The target is the addiction module toxin RelE from Corynebacterium striatum.

Target sequence: MVFEITFRTLAERQWRIIRRHDPAAYSAMQGAIDALETDPFPTGYEKLQGREGYRIRVGRYHVGYTVDQGLLVIKIFTLGARGGVYKK

Starting minibinder sequence: RKIVEDPNETEEDKLKSEIIEELFEHNLDMPQELYEKAKEKQDELLKKYNQPPVDFEDGWELLSYKVLKELLEFVEEEIEKLKQ

Structure prediction before any mutation:
Amino acid sequence: MVFEITFRTLAERQWRIIRRHDPAAYSAMQGAIDALETDPFPTGYEKLQGREGYRIRVGRYHVGYTVDQGLLVIKIFTLGARGGVYKK
Amino acid sequence: RKIVEDPNETEEDKLKSEIIEELFEHNLDMPQELYEKAKEKQDELLKKYNQPPVDFEDGWELLSYKVLKELLEFVEEEIEKLKQ
Repeated sequence: MVFEITFRTLAERQWRIIRRHDPAAYSAMQGAIDALETDPFPTGYEKLQGREGYRIRVGRYHVGYTVDQGLLVIKIFTLGARGGVYKK
Repeated sequence: RKIVEDPNETEEDKLKSEIIEELFEHNLDMPQELYEKAKEKQDELLKKYNQPPVDFEDGWELLSYKVLKELLEFVEEEIEKLKQ
């Protein structure tokens, strides 16, 4: 089964910011997001608490998404930037 | 890539998304010390407005518009101080 990847407007804007700011991370995230099309629950995914959806980690970034198995749609609803914090 | 808007999104939700986008962009380059101050400010604001705690960044969608606006103002003020 192949899922269609969609972006919520906020996530699309965050995606464009990452592309400009961190092109290498953008490429890695593109690969990870594309892989969700055929494997929406890859190794390391997490079920979110307090809301519907899932999260995967890509380097210092996170991808928050929902999976609609009836419609075969994955919605990327947010991207996060600070998974690991370095001193100074 | 298809962009999908939430059909129940209010005008307030749109304003919140704009603030979250700006906070996200600042967070990309935020020095660690400022990042920690911003986390403390979020907690302070949540107590001020009697709202339950939420995760920094990953929980920003759960914040009220008022909290988000004040958090962004704080962050931008601190960033401006660092540029001087």

None of these binders was made or tested, and all structures and effects on binding are computed predictions.

## Step 1: Phe24→Gln

Phe24, in the binder's first helix, rests against the target's Gln14, Ile17, Ile18, Gly80 and Ala81. With glutamine in its place, predicted binding is sharply reduced, and the starting sequence remains the working design. The variant has no reliably modelled position on the target, so its contacts cannot be read. A flexible amide is probably a poor substitute for a ring on this largely nonpolar patch.

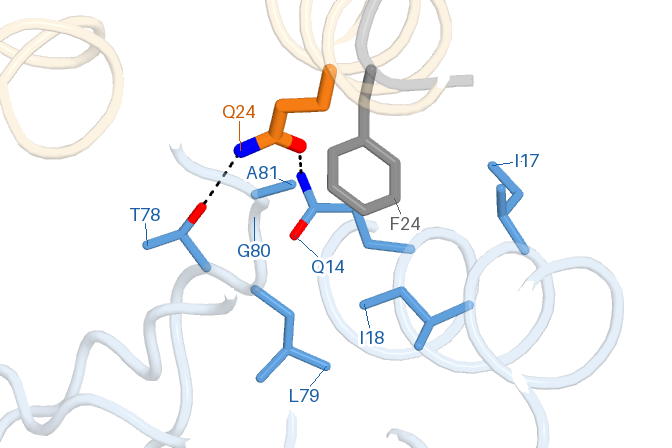
Phe24→Gln near target Gln14, Ile17, Ile18 and Ala81, with the old side chain gray, the new one orange and target residues blue. These views use one predicted model apiece and draw its polar contacts as dashes; the text counts only contacts that most of the models share.

## Step 2: Asp58→Leu

Asp58 sits in a binder loop and forms a salt bridge with the target's Arg55. Leucine comes out ahead in the prediction and joins the working design. It lies against target Leu48, Arg55, His62, Gly64, Thr78 and Leu79, while the binder's Phe24 now also reaches Leu79. An uncharged side chain that covers this face of the target's sheet seems to be worth more than the ion pair.

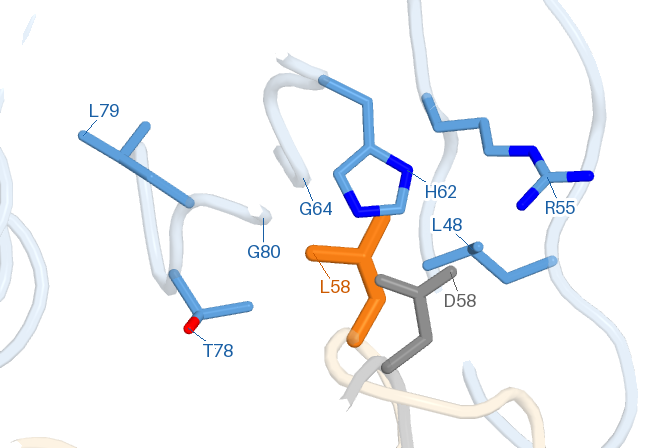
Asp58→Leu among target Leu48, Arg55, His62, Gly64, Thr78 and Leu79.

## Step 3: Ile3→Val

Ile3, on the binder's N-terminal strand, leans on the target's Glu12. Shortening it to valine leaves predicted binding essentially unchanged, and isoleucine stays. Valine makes the same contact, which suggests that the extra methyl group contributes little.

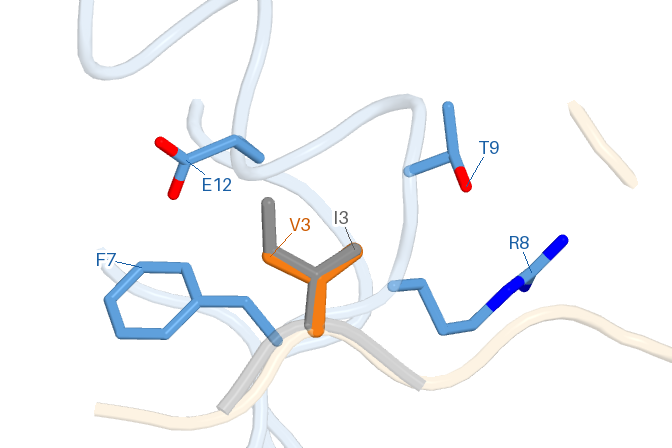
Ile3→Val beside target Phe7, Arg8, Thr9 and Glu12.

## Step 4: Lys2→Ile

On the same strand, Lys2 shares a backbone hydrogen bond with the target's Phe7. The isoleucine variant comes out about level in the prediction and is not kept. Its contact with Phe7 is now one of packing, and the exchange may simply be an even trade.

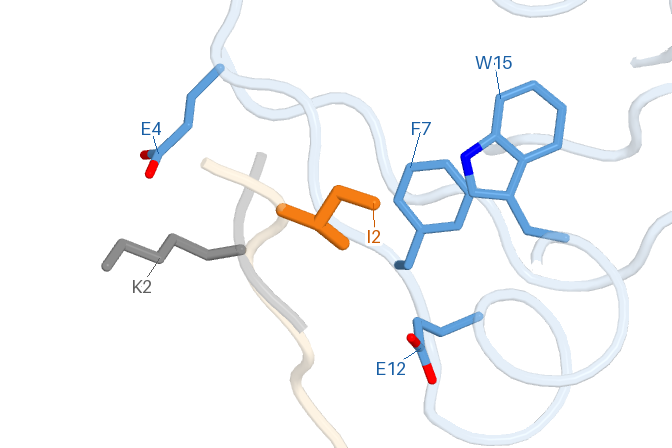
Lys2→Ile with target Glu4, Phe7, Glu12 and Trp15.

## Step 5: Leu58→Gln

The binder's Leu58 covers the sheet around target Arg55, His62 and Thr78. Glutamine makes no appreciable difference to predicted binding, so the working design keeps leucine. The amide hydrogen-bonds to Arg55, and the side chain still lies against His62. The site apparently accepts a neutral polar residue of sufficient reach, with the hydrogen bond perhaps offsetting the lost packing.

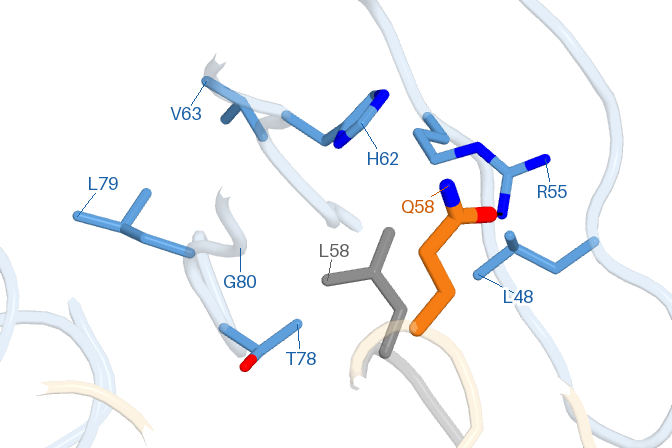
Leu58→Gln near target Leu48, Arg55, His62 and Thr78.

## Step 6: Leu58→Ser

The same loop leucine, whose contacts extend from target Leu48 across to Leu79, now becomes serine. This variant falls far behind in the prediction and is dropped. Serine hydrogen-bonds to the target's Arg55, as glutamine does, but retains none of the packing. The comparison suggests that engaging Arg55 is insufficient unless the side chain also fills the space beside target His62.

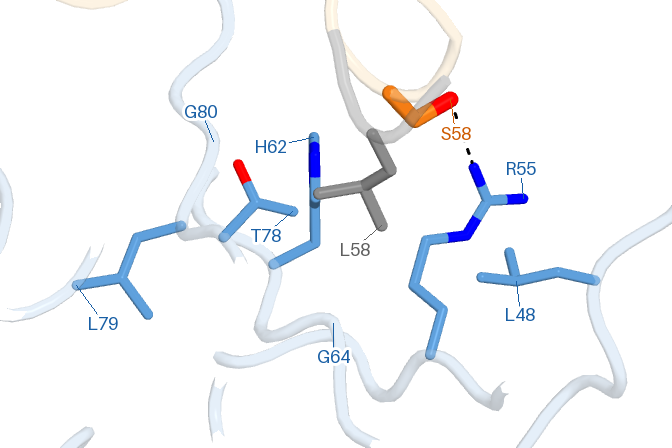
Leu58→Ser with target Leu48, Arg55, His62 and Leu79.

## Step 7: Phe24→Val

In the working design, Phe24 bridges Gln14, Ile17 and Ile18 on the target's helix and its Leu79–Ala81 segment. Valine greatly reduces predicted binding, and phenylalanine is retained. Of those partners, only Gln14 remains within reach. Nonpolar character alone seems inadequate here, probably because it takes a large side chain to span both surfaces.

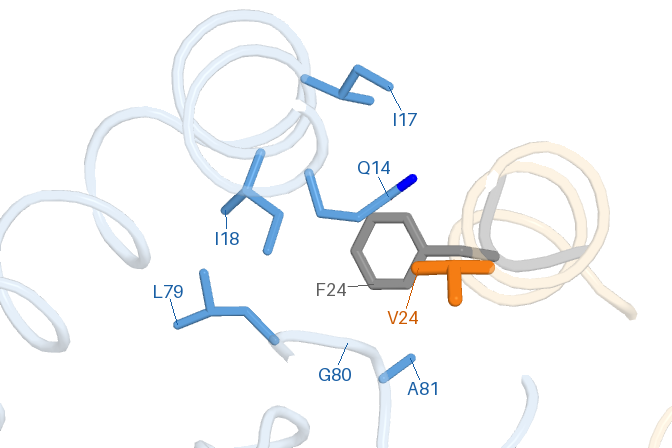
Phe24→Val amid target Gln14, Ile17, Ile18, Leu79, Gly80 and Ala81.

## Step 8: Arg1→Tyr/Ile3→Val/Leu28→Ile

At the binder's N-terminus, Arg1 touches target Ile5 and Phe7 and pairs with Glu37, while Ile3 meets target Glu12. Leu28, in the first helix, contacts target His21, Tyr61 and Ala81, and its backbone bonds to Arg60.

Together the mutations leave predicted binding about where it was, and none is carried forward. Tyr1 trades the salt bridge for contacts with target Trp15 and Ile33 and a hydrogen bond to Asp34. Val3 keeps its partner, whereas Ile28 loses Tyr61 and Ala81. Gains and losses may cancel, or each may be small.

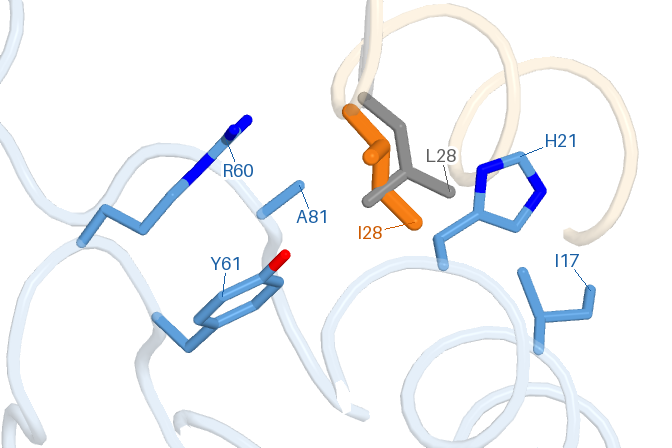
Leu28→Ile near target His21, Arg60, Tyr61 and Ala81.

## Step 9: Asn27→Trp

Asn27, late in the first helix, uses its backbone to hydrogen-bond with the target's Arg60 and Arg82. Tryptophan comes out behind in the prediction, so asparagine stays. The new residue bonds instead to the backbone of target Ala81 and Gly84 and lies against Gly83. Meanwhile, binder Phe24 loses target Leu79, and binder Leu28 loses its bond to Arg60. Accommodating the indole may disturb neighbouring contacts that matter more than the new ones.

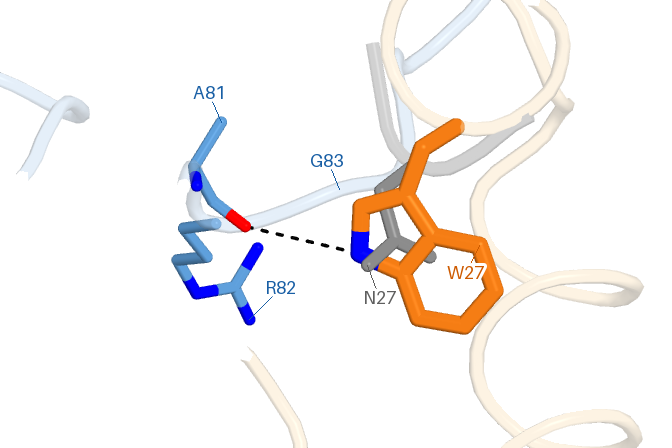
Asn27→Trp beside target Ala81, Arg82 and Gly83.

## Step 10: Glu21→Val

Glu21, in the first helix, lies along the target's Arg13 and Ile17. Predicted binding improves with valine, which enters the working design. Val21 itself touches only Arg13, but contacts appear elsewhere: binder Glu18 forms a salt bridge with Arg13, binder Asp55 forms one with target Arg55, and binder Glu61 meets target Leu10. A compact nonpolar group may suit the arginine's aliphatic stem, leaving its charged tip to Glu18.

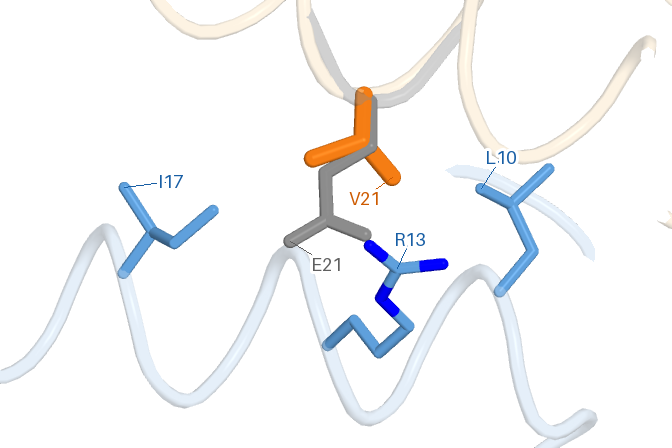
Glu21→Val facing target Leu10, Arg13 and Ile17.

## Step 11: Leu28→Ile

The binder's Leu28, nestled against target His21, Tyr61 and Ala81, is now mutated on its own. The prediction shows no real change in binding, and leucine is kept. Isoleucine holds on to His21 and the backbone bond to target Arg60 but gives up the other partners. A new salt bridge from binder Glu25 to target Arg20 may help compensate.

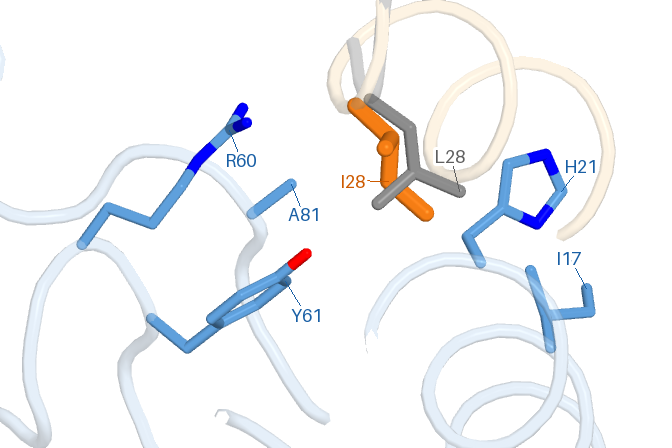
Leu28→Ile with target Ile17, His21, Arg60, Tyr61 and Ala81.

## Step 12: Phe24→Trp/Tyr35→Ile/Val54→Leu

Phe24 fills the space between the target's Ile17 and Ile18 and its Leu79–Ala81 segment. Tyr35, in the binder's second helix, lies against target Arg82 and bonds to its backbone, while loop residue Val54 grazes target Gln49.

Predicted binding is much reduced, and the set is discarded. Trp24 keeps most of the ring's contacts and hydrogen-bonds to the Leu79 backbone, Ile35 finds no lasting partner, and Leu54 meets target Gly50. Binder Leu28 and Asp29 both lose target His21. Crowding by the indole or loss of the tyrosine could be responsible, but the effects cannot be separated.

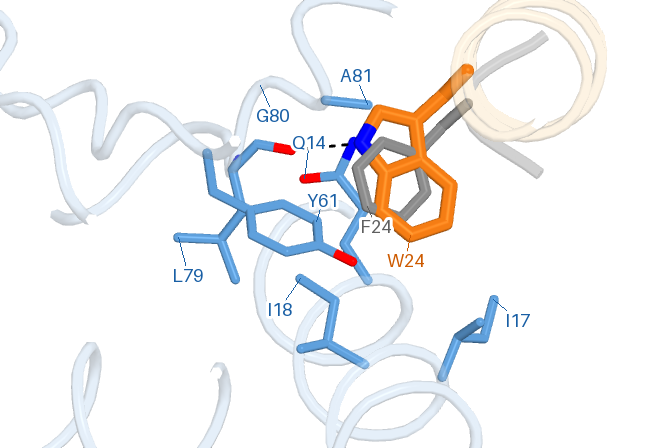
Phe24→Trp among target Gln14, Ile17, Ile18, Leu79 and Ala81.

## Step 13: Val4→His/Val21→Gln/Asp29→His

Val4, on the binder's strand, touches target Thr6 and pairs with the backbone of Phe7. In the first helix, Val21 rests on target Arg13, and Asp29 hydrogen-bonds to target His21.

The combination comes out behind in the prediction and is not adopted. His4 preserves the backbone pairing but exchanges Thr6 for target Lys75. Gln21 keeps Arg13 and adds packing and a hydrogen bond with target Leu10, while His29 only brushes His21. Any of the three mutations could account for the decline.

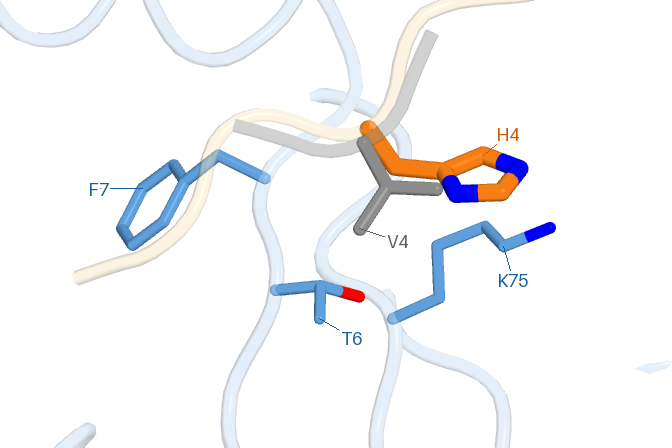
Val4→His beside target Thr6, Phe7 and Lys75.

## Step 14: Pro53→Ala

Pro53 is a binder loop residue in glancing contact with the target's Gln49. Predicted binding is effectively unchanged with alanine, so proline remains. Alanine makes a similarly faint contact with target Gly50, consistent with a peripheral position.

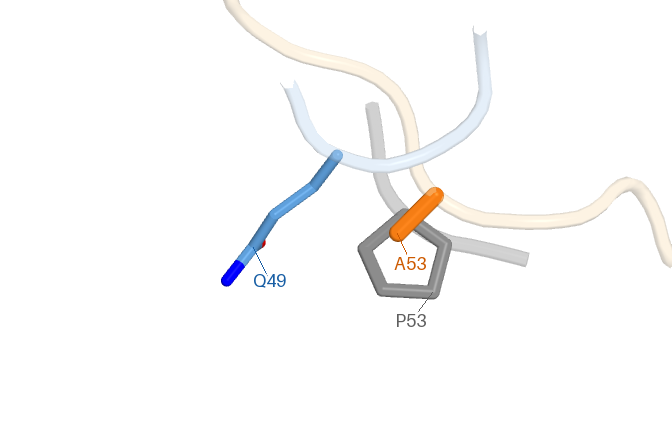
Pro53→Ala near target Gln49.

## Step 15: Asp55→His

Further along that loop, Asp55 bonds to the backbone of target Gln49 and pairs with the target's Arg55. Histidine roughly ties with the working design in the prediction and is not taken up. It gives up both polar interactions and settles against target Leu48. Polar contacts often gain little over hydration, which could explain why modest packing can replace them.

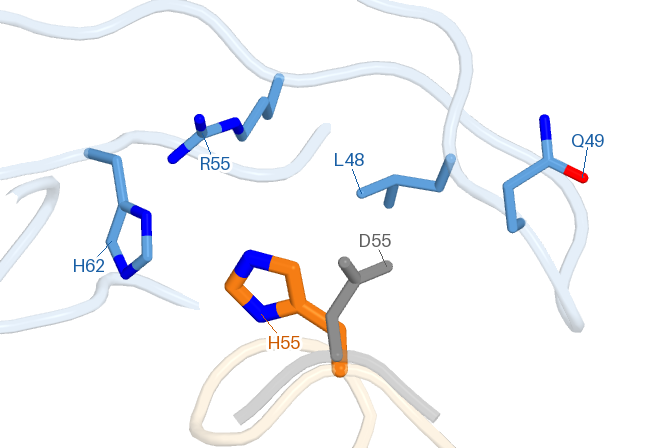
Asp55→His with target Leu48, Gln49, Arg55 and His62.

## Step 16: Glu18→Asp/Glu61→Pro/Leu62→Ser

Glu18, in the first helix, pairs with target Arg13. In the binder's loop, Glu61 forms salt bridges with target Arg8 and Arg51 and touches Leu10, and the neighbouring Leu62 leans on Arg51.

This set improves predicted binding, and all three mutations pass into the working design. Asp18 keeps the bridge to Arg13, Pro61 sits against target Thr78, and Ser62 scarcely reaches Arg51. Binder Asp6 takes over the pairing with Arg8, while binder Asp55 loses its salt bridge. Proline may steady the loop in a favorable shape, though no single mutation can be given the credit.

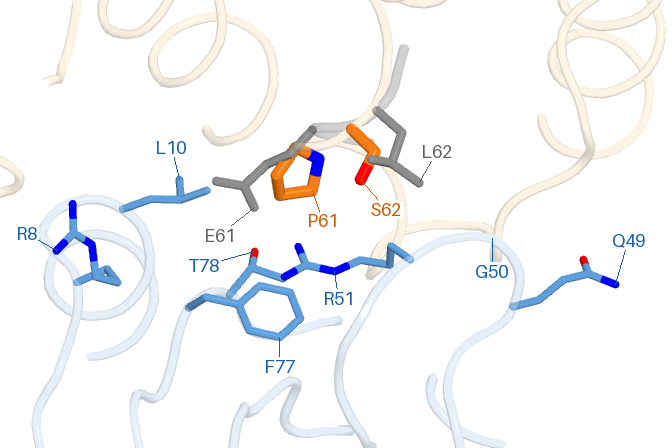
Glu61→Pro/Leu62→Ser near target Arg8, Leu10, Arg51 and Thr78.

## Step 17: Val21→Asp

Val21 rests against the target's Arg13, one helical turn from the binder's Asp18. Aspartate puts the design far behind in the prediction, and valine stays. Asp21 does form a salt bridge with Arg13, but the one between binder Asp6 and target Arg8 disappears. Likely costs include desolvating a carboxylate, placing it near Asp18 and introducing a poor helix former. Valine's earlier advantage over glutamate also argues against an acid here.

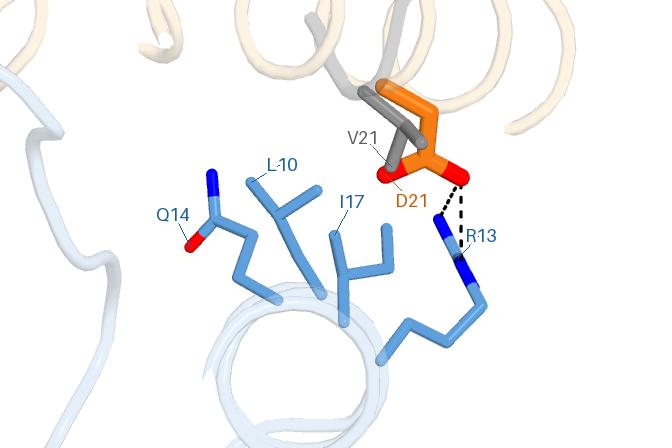
Val21→Asp facing target Leu10, Arg13, Gln14 and Ile17.

## The resulting design

The best design overall is the one from step 16. It carries Glu18→Asp/Glu21→Val/Asp58→Leu/Glu61→Pro/Leu62→Ser and is far ahead of the start in predicted binding, with a confidently modelled interface.

Final sequence: RKIVEDPNETEEDKLKSDIIVELFEHNLDMPQELYEKAKEKQDELLKKYNQPPVDFELGWPSLSYKVLKELLEFVEEEIEKLKQ

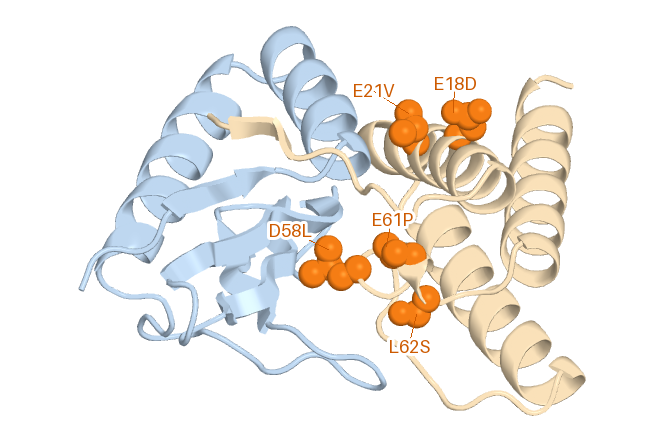
The final complex, with the target pale blue, the binder pale orange and side chains that differ from the start as orange spheres.

## What this target wants from a binder

The predictions favor well-fitted packing at binder positions 24, 58 and 21. Position 24 does best with phenylalanine spanning the target's helix and Leu79–Ala81 segment. Glutamine and valine fall far short, and tryptophan appears only within an unfavorable combination. Position 58 prefers an uncharged side chain that reaches target His62, with leucine and glutamine about equal and aspartate and serine behind. Position 21 favors valine against target Arg13, with the acidic partner supplied from position 18.

Around these anchors, the modelled binder pairs its N-terminal strand with target Phe7 and holds target Arg60 and Arg82 through Asn27, Leu28 and Tyr35. Asp18, Pro61 and Ser62 are favored as a set, and binder positions 2, 3, 28, 53 and 55 tolerate the substitutions tried. The predictions argue against small side chains at 24 or 58, tryptophan at 27, and acids at 21 or 58, even where a target arginine offers a salt bridge.